The target is a phosphocarrier protein of the phosphotransferase system HPr family, from Succinivibrionaceae: MSLEMDIEINGKHGLHVRPCASLVKICNSDPEVKVKIRNTSENSPYVDGKSMMQVSTLRASYGQTLHFVIDGNNATQMAERIAEFLSRLD

The starting binder is a nanobody (VHH) of 117 residues: QLQLVESGGGLVQAGGSMRLSCAASGFIGDATMGWHRQAPGKQRELVAKIRGGSTTYDDSVKGRFTISRDNTKNTVYLQMNSLKVEDTAVYYCAALELRERRLKPYWGQGTQVTVSS

Folding the sequences together gives this model.
């Protein structure tokens, strides 16, 4: 199952190193689910959500939007976990 | 855009019961609906979620809380029994709406639940 999701970053410090690491950990929690992410506000290419190196290049600031493409049998659960985490920034 | 409005919160004595309601502004169909809570000084945590007939509960509320939905009223409920002081929190309704392979999360404004000893 392939799903898409847009999340606006509402944390005043953006997606700095610590939340990047947490996001990567969530993306790696299910090996059967693939996660691709881009910063649509910066018109970035897609990065692998399971790669800390790649995710760190997103550089999402307060008010910017990340676009997720999530594929796998548990894609809905992965999207839910990502949305919950990103709603708690700050 | 889907709006979620929680109601039913308030003050209750420990051991008591309370039922929260979450009215959605539109059809909630196959959306994953859930309740989250945030206690003072703590991070928001998942309490319960429902999708179709499948339910999931946090271990701290299993056997005491029941989530249910009424699709004819576009409403999700949280029945809370055997309430403890530790259940004191702001309770938020959440929806994860799937439409045309796009997922969109929605959050309510929250309702305060206070359990007194």
């Amino acid at each position: 199952m392939s799903l898409e999701m847009d999340i606006e970053i509402n944390g005043k410090h953006g997606l700095h190193v610590r939340p990047c690491a947490s996001l990567v950990k969530i993306c790696n929690s299910d090996p059967e689910v693939k996660v691709k992410i881009r910063n649509t506000s910066e018109n970035s290419p897609y990065v692998d959500g399971k790669s800390m190196m790649q995710v760190s290049t997103l550089r999402a600031s307060y008010g910017q939007t990340l676009h997720f493409v999530i594929d796998g049998n548990n894609a809905t659960q992965m999207a839910e976990r990502i949305a919950e985490f990103l709603s708690r920034l700050d | 855009q889907l709006q979620l409005v929680e109601s039913g919160g308030g003050l209750v004595q420990a051991g008591g019961s309370m039922r929260l309601s979450c009215a959605a502004s539109g059809f909630i169909g196959d959306a994953t609906m859930g309740w989250h809570r945030q206690a003072p000084g703590k991070q928001r945590e998942l309490v319960a979620k429902i999708r179709g007939g499948s339910t999931t509960y946090d271990d701290s509320v299993k056997g005491r809380f029941t989530i249910s939905r009424d699709n004819t009223k576009n409403t999700v409920y949280l029945q809370m029994n055997s309430l403890k002081v530790e259940d004191t929190a702001v309770y938020y309704c959440a929806a994860l709406e799937l439409r045309e392979r796009r997922l969109k999360p929605y959050w309510g404004q929250g309702t305060q639940v206070t359990v007194s000893s």

The site combines the target's N-terminal strand with a helical stretch from Thr76 to Arg88. The binder's CDR3 loop pairs backbone to backbone with target Glu4 on the strand, while CDR2 and framework residues meet the helix around Glu80 and Glu84. Numbering runs sequentially along each chain and follows no antibody scheme.

All structures and binding changes here are computed, with none measured in the lab. Each mutant is made from the best design so far, called the parent sequence, and compared with it.

## Mutant 1: position 49

What does p.Lys49Ile do in the binder's CDR2? It is predicted to destabilize the complex severely and is dropped. Lys49 forms a salt bridge with target Glu80, whereas the isoleucine version cannot be placed reliably on the target. An uncharged, branched side chain is probably a poor neighbour for that carboxylate.

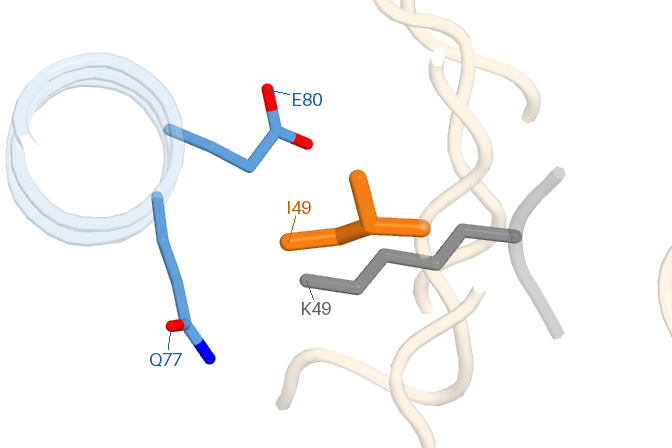
The p.Lys49Ile edit beside target Gln77 and Glu80, with the old side chain gray, the new one orange and target residues blue. These views use one predicted model apiece and draw its polar contacts as dashes; only those that persist from model to model count as bonds in the text.

## Mutant 2: positions 96, 101 and 103

How does CDR3 respond to p.Leu96Phe/p.Arg101Asn/p.Leu103Val? Computed binding goes up, and this becomes the parent sequence. Phe96 keeps leucine's contact with target Glu80 and also reaches Ala83. Val103 still touches target Leu3 and adds Met5 and Ala79. Binder positions 101 and 103 both keep their backbone hydrogen bonds to target Glu4. Broader nonpolar packing may explain the gain, though no single edit can take the credit.

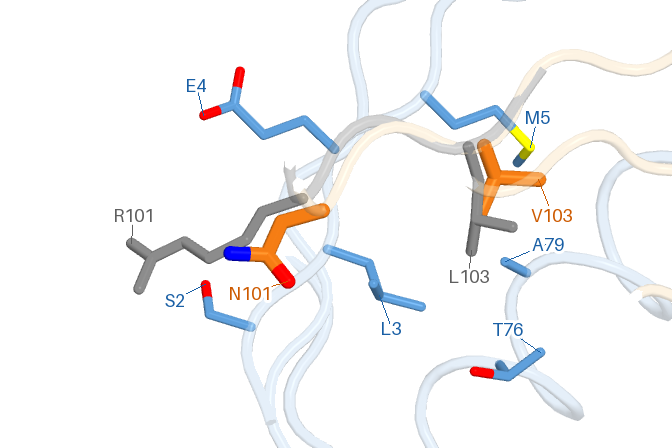
The p.Leu103Val and p.Arg101Asn edits, with target Ser2 to Met5, Thr76 and Ala79.

## Mutant 3: positions 32 and 96

What comes of p.Thr32Asn/p.Phe96Gly? The mutant underperforms badly in silico. In the parent sequence, Thr32 of CDR1 hydrogen-bonds to target Glu80, and Phe96 rests against Glu80 and Ala83. After the edits, no dependable binding arrangement emerges. Glycine removes the ring and asparagine changes the polar geometry, so either could be responsible.

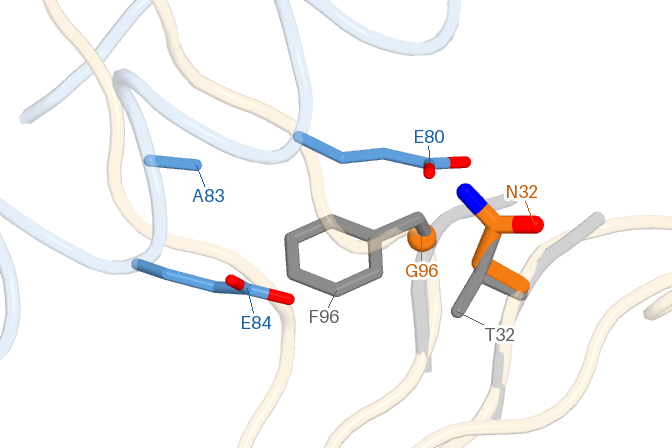
The p.Phe96Gly and p.Thr32Asn edits overlaid on the parent's pose, near target Glu80, Ala83 and Glu84.

## Mutant 4: positions 96 and 103

Where does p.Phe96Tyr/p.Val103Leu lead? It is superior by the score, and both edits are carried forward. Tyr96 lies against target Glu80 but gives up Ala83. The restored Leu103 keeps its backbone bond to target Glu4 and its contact with Ala79, losing Leu3 and Met5. These contacts do not explain the gain, although tyrosine's hydroxyl may suit the polar helix surface.

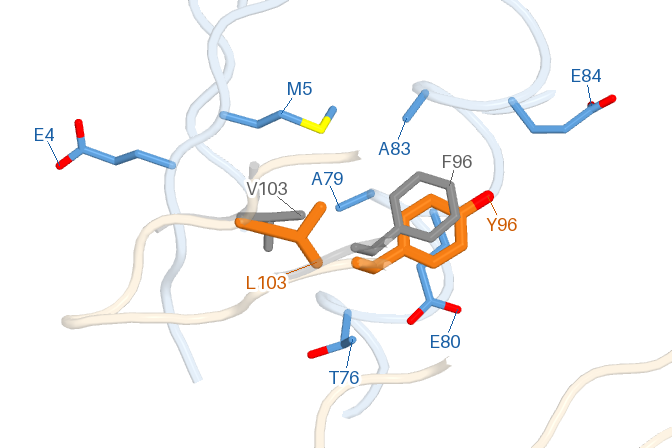
The p.Val103Leu and p.Phe96Tyr edits among target residues including Glu4, Met5, Ala79, Glu80 and Ala83.

## Mutant 5: position 97

Does p.Glu97Asp, which shortens an acidic side chain, make a difference? Computed binding goes down sharply. Binder Glu97 has no consistent contact with the target, yet the aspartate version has no trustworthy docked position. The contacts offer no explanation, but glutamate might help CDR3 hold its shape.

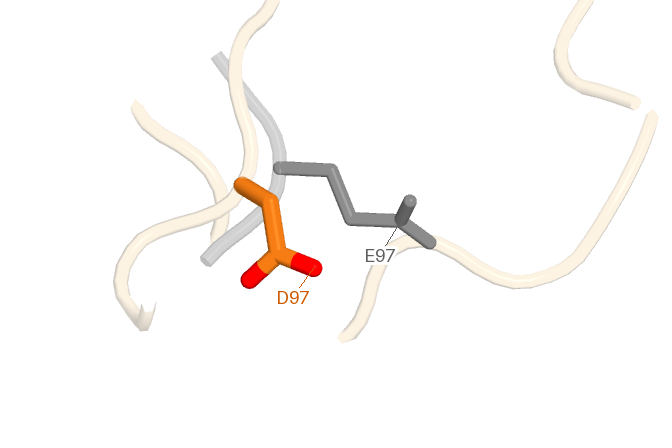
The p.Glu97Asp edit overlaid on the parent's pose, with no target residue close enough to draw.

## Mutant 6: positions 96, 101 and 102

How does p.Tyr96Asp/p.Asn101Gln/p.Arg102Lys fare? It is far inferior by the score, and its placement on the target is uncertain. In the parent sequence, Tyr96 touches target Glu80, Asn101 bonds to the Glu4 backbone, and Arg102 forms salt bridges with Glu4 and Asp6. Asp96 would bring a negative charge up to Glu80, and lysine may span the strand's acids less well than arginine. The effects cannot be separated here.

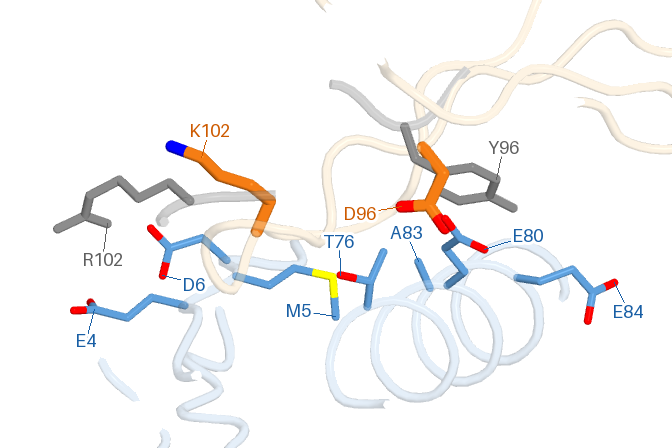
The p.Arg102Lys and p.Tyr96Asp edits overlaid on the parent's pose, with target residues including Glu4, Asp6, Glu80 and Glu84.

## Mutant 7: position 96

What about a positive charge, with p.Tyr96Arg? This is predicted to destabilize the complex greatly. Tyrosine's packing against target Glu80 gives way to a model with no clear binding mode. Despite the acids nearby, the position seems to need a neutral packing surface more than a complementary charge.

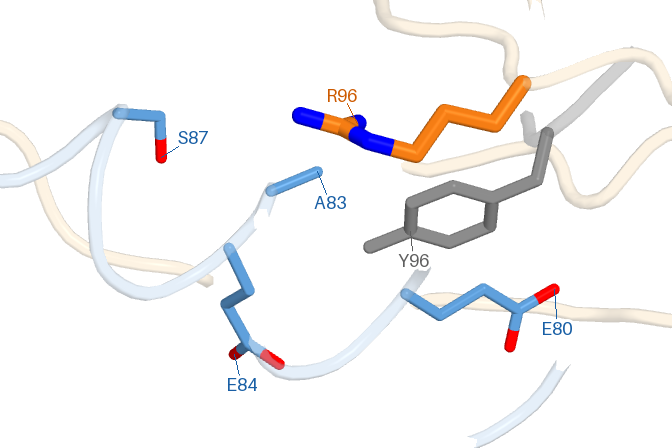
The p.Tyr96Arg edit beside target Glu80, Ala83, Glu84 and Ser87.

## Mutant 8: position 105

What is the effect of p.Pro105Leu near the end of CDR3? It is predicted to stabilize the complex and joins the parent sequence. Proline touches target Ile7 and Ala83, while leucine touches only Ala83. Nearby, target Glu84 loses its contact with binder Trp107 but gains a salt bridge from Lys49, plus a hydrogen bond and packing from Tyr96. Replacing the rigid proline may let the binder settle more favorably against the helix.

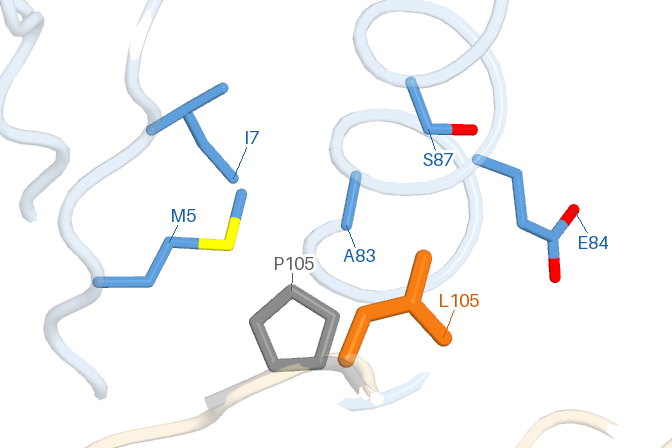
The p.Pro105Leu edit with target Met5, Ile7, Ala83, Glu84 and Ser87.

## Mutant 9: position 96

How does a different ring, p.Tyr96His, compare? It underperforms in silico by a wide margin. His96 still meets target Glu80 but lacks tyrosine's packing and hydrogen bond with Glu84, probably because it is too short. A new contact between binder Leu98 and target Met1 does not make up the difference.

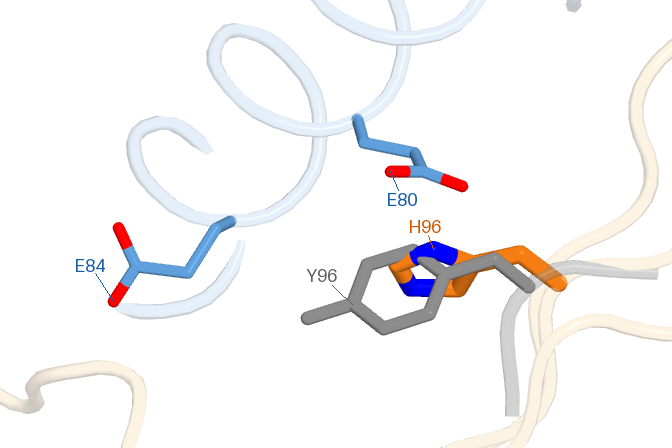
The p.Tyr96His edit next to target Glu80 and Glu84.

## Mutant 10: position 103

What happens with the isomer swap p.Leu103Ile? Computed binding goes down, so leucine stays. Ile103 preserves the backbone bond to target Glu4 and the contact with Met5, and even adds Ala79. The loss is not evident from the contacts, though branching closer to the backbone may fit less comfortably here.

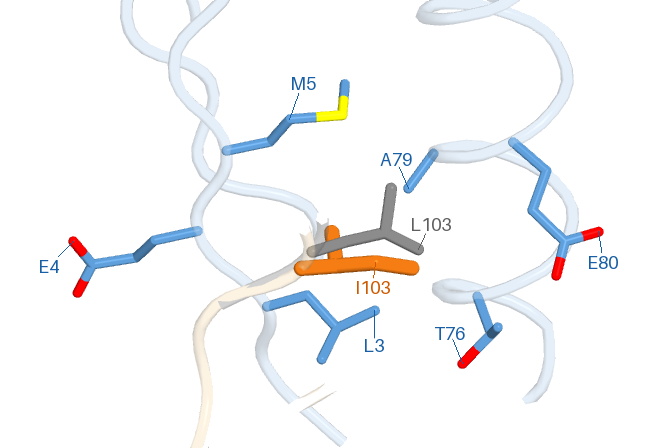
The p.Leu103Ile edit with target Leu3, Glu4, Met5, Thr76, Ala79 and Glu80.

## Mutant 11: positions 32, 101 and 102

What follows from p.Thr32Arg/p.Asn101Gln/p.Arg102His? The result is much inferior by the score. Arg32 trades threonine's hydrogen bond to target Glu80 for a salt bridge, while binder Arg51 loses its own bridge to that residue. Gln101 keeps the backbone pairing. His102 merely rests on target Glu4, without arginine's salt bridges to Glu4 and Asp6. That lost charge pairing is a plausible cause, but it is not isolated.

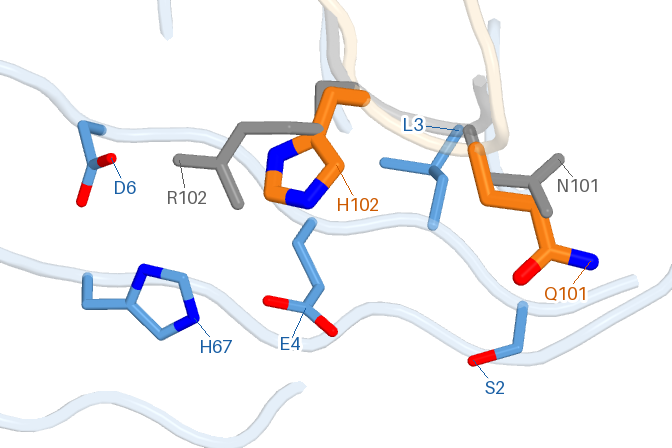
The p.Asn101Gln and p.Arg102His edits with target Ser2, Leu3, Glu4, Asp6 and His67.

## Mutant 12: position 96

What does removing a hydroxyl with p.Tyr96Phe do? It is predicted to destabilize the complex. Phe96 packs against target Glu80, Ala83 and Glu84 but cannot hydrogen-bond to Glu84. Target Glu80 also loses its salt bridges with binder Lys49 and Arg51 and its packing with Thr32. This single edit suggests that the hydroxyl helps organize the surrounding polar network.

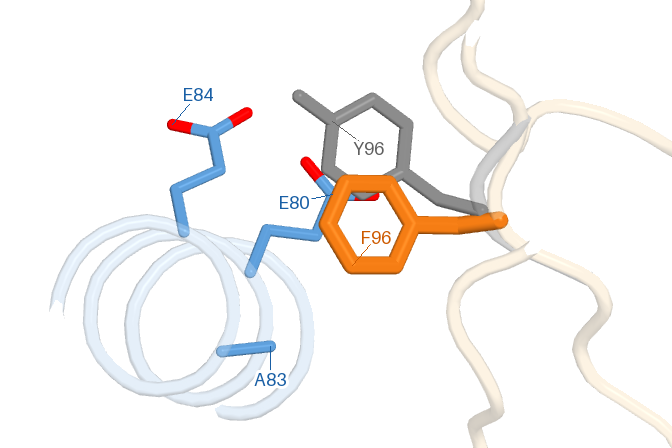
The p.Tyr96Phe edit beside target Glu80, Ala83 and Glu84.

## Mutant 13: positions 96, 101 and 102

How does p.Tyr96Leu/p.Asn101Arg/p.Arg102Thr turn out? Computed binding falls steeply, and the model finds no convincing way to seat the binder. Leu96 and Arg101 both contact the target in the starting design, which casts suspicion on Thr102, a residue unable to form salt bridges with target Glu4 and Asp6. Losing tyrosine's bond to Glu84 may add to the cost.

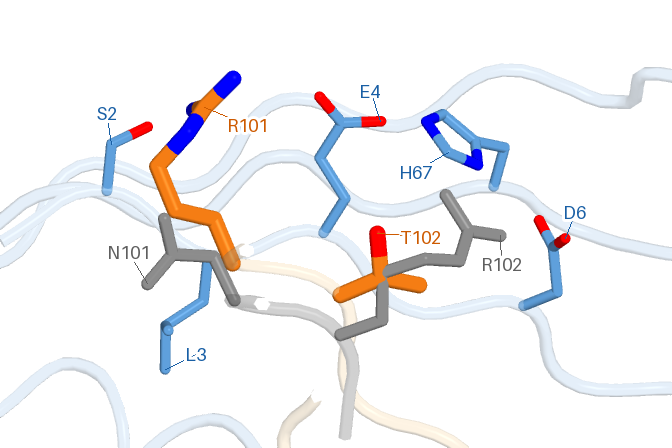
The p.Asn101Arg and p.Arg102Thr edits with target Ser2, Leu3, Glu4, Asp6 and His67.

## Mutant 14: positions 32 and 96

What does the pair p.Thr32Arg/p.Tyr96Phe bring? It underperforms the parent sequence in silico. Arg32 touches target Glu80 without threonine's hydrogen bond and forms a salt bridge with Glu84, while Phe96 exchanges Glu84 for Ala83. Binder Gln43 gains a hydrogen bond to target Asp90, but Lys49 loses its bridges to Glu80 and Glu84. The new charge pairing appears to replace existing ones.

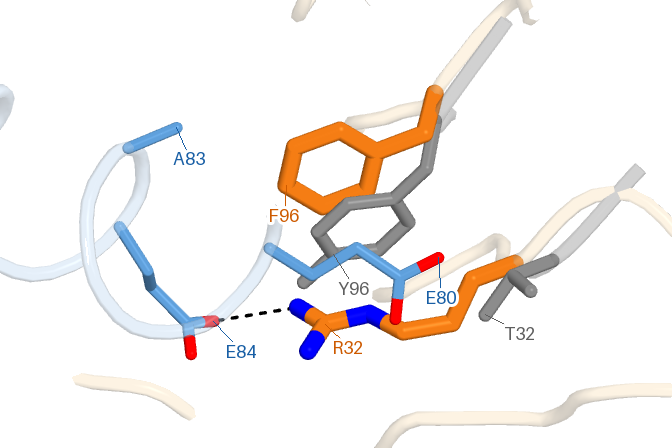
The p.Tyr96Phe and p.Thr32Arg edits near target Glu80, Ala83 and Glu84.

## Mutant 15: positions 32, 96 and 101

And what of p.Thr32Arg/p.Tyr96Phe/p.Asn101Arg? It too is inferior to the parent sequence by the score. Arg32 now bridges target Glu80 and Glu84, and binder Lys49 again loses both. Phe96 packs against the helix without tyrosine's hydrogen bond. Arg101 makes the same backbone bond to target Glu4 as asparagine, so its charge seems to offer little.

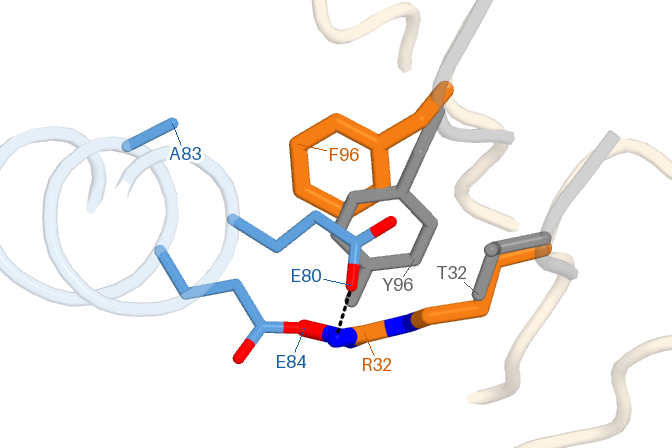
Target Glu80, Ala83 and Glu84 around the p.Tyr96Phe and p.Thr32Arg edits.

## Mutant 16: position 98

How does CDR3 take p.Leu98Phe? Computed binding goes down a long way, and leucine is retained. Leu98 lies against target Leu3, and phenylalanine keeps that contact while reaching Thr76. The contacts alone do not account for the drop; perhaps the bulkier ring strains the loop's fit.

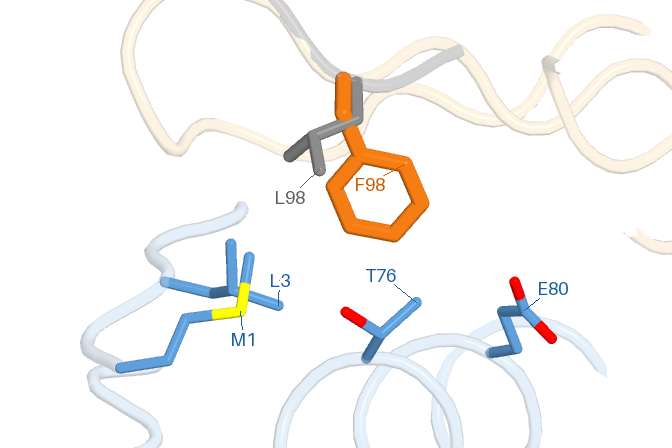
The p.Leu98Phe edit with target Met1, Leu3, Thr76 and Glu80.

## What this target wants

The best design overall is mutant 8, which carries p.Leu96Tyr/p.Arg101Asn/p.Pro105Leu relative to the start and far outperforms it in silico, with a confidently predicted interface: QLQLVESGGGLVQAGGSMRLSCAASGFIGDATMGWHRQAPGKQRELVAKIRGGSTTYDDSVKGRFTISRDNTKNTVYLQMNSLKVEDTAVYYCAAYELRENRLKLYWGQGTQVTVSS

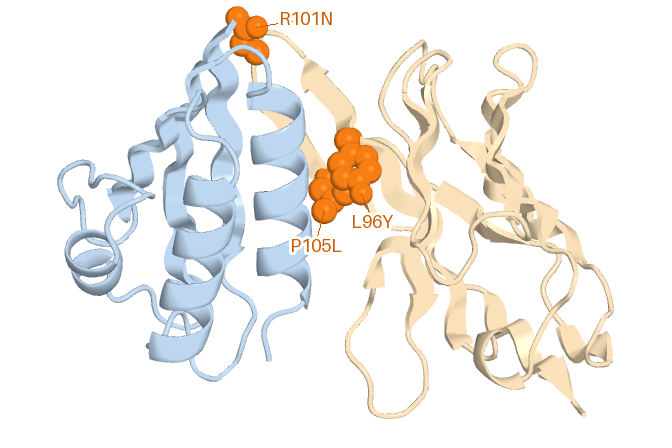
The whole final complex, with the target pale blue, the binder pale orange and the side chains that differ from the start as orange spheres.

On the helix, the predictions favor a polar network around target Glu80 and Glu84. Binder Lys49 pairs with both acids, Arg51 and Thr32 engage Glu80, and Tyr96 supplies a neutral ring for packing and a hydroxyl for Glu84. Leucine is preferred to proline at binder position 105, over target Ala83, while framework His36 and Trp107 rest on target Glu84 and Ser87.

Along the strand, the favored binder pairs its backbone at positions 101 and 103 with target Glu4. Its Arg102 bridges target Glu4 and Asp6, although that arginine is only ever replaced alongside other edits. Leucines at binder positions 98 and 103 cover target Leu3 and Met5.

The predictions argue against removing the charge at binder position 49, shortening Glu97, using phenylalanine at 98 or isoleucine at 103, and replacing Tyr96 with arginine, histidine or phenylalanine. Acidic as this site is, no mutant that introduces an arginine comes out ahead, and extra contacts do not reliably help. Computed binding is best with well-placed positive charges and nonpolar side chains of closely matching shape.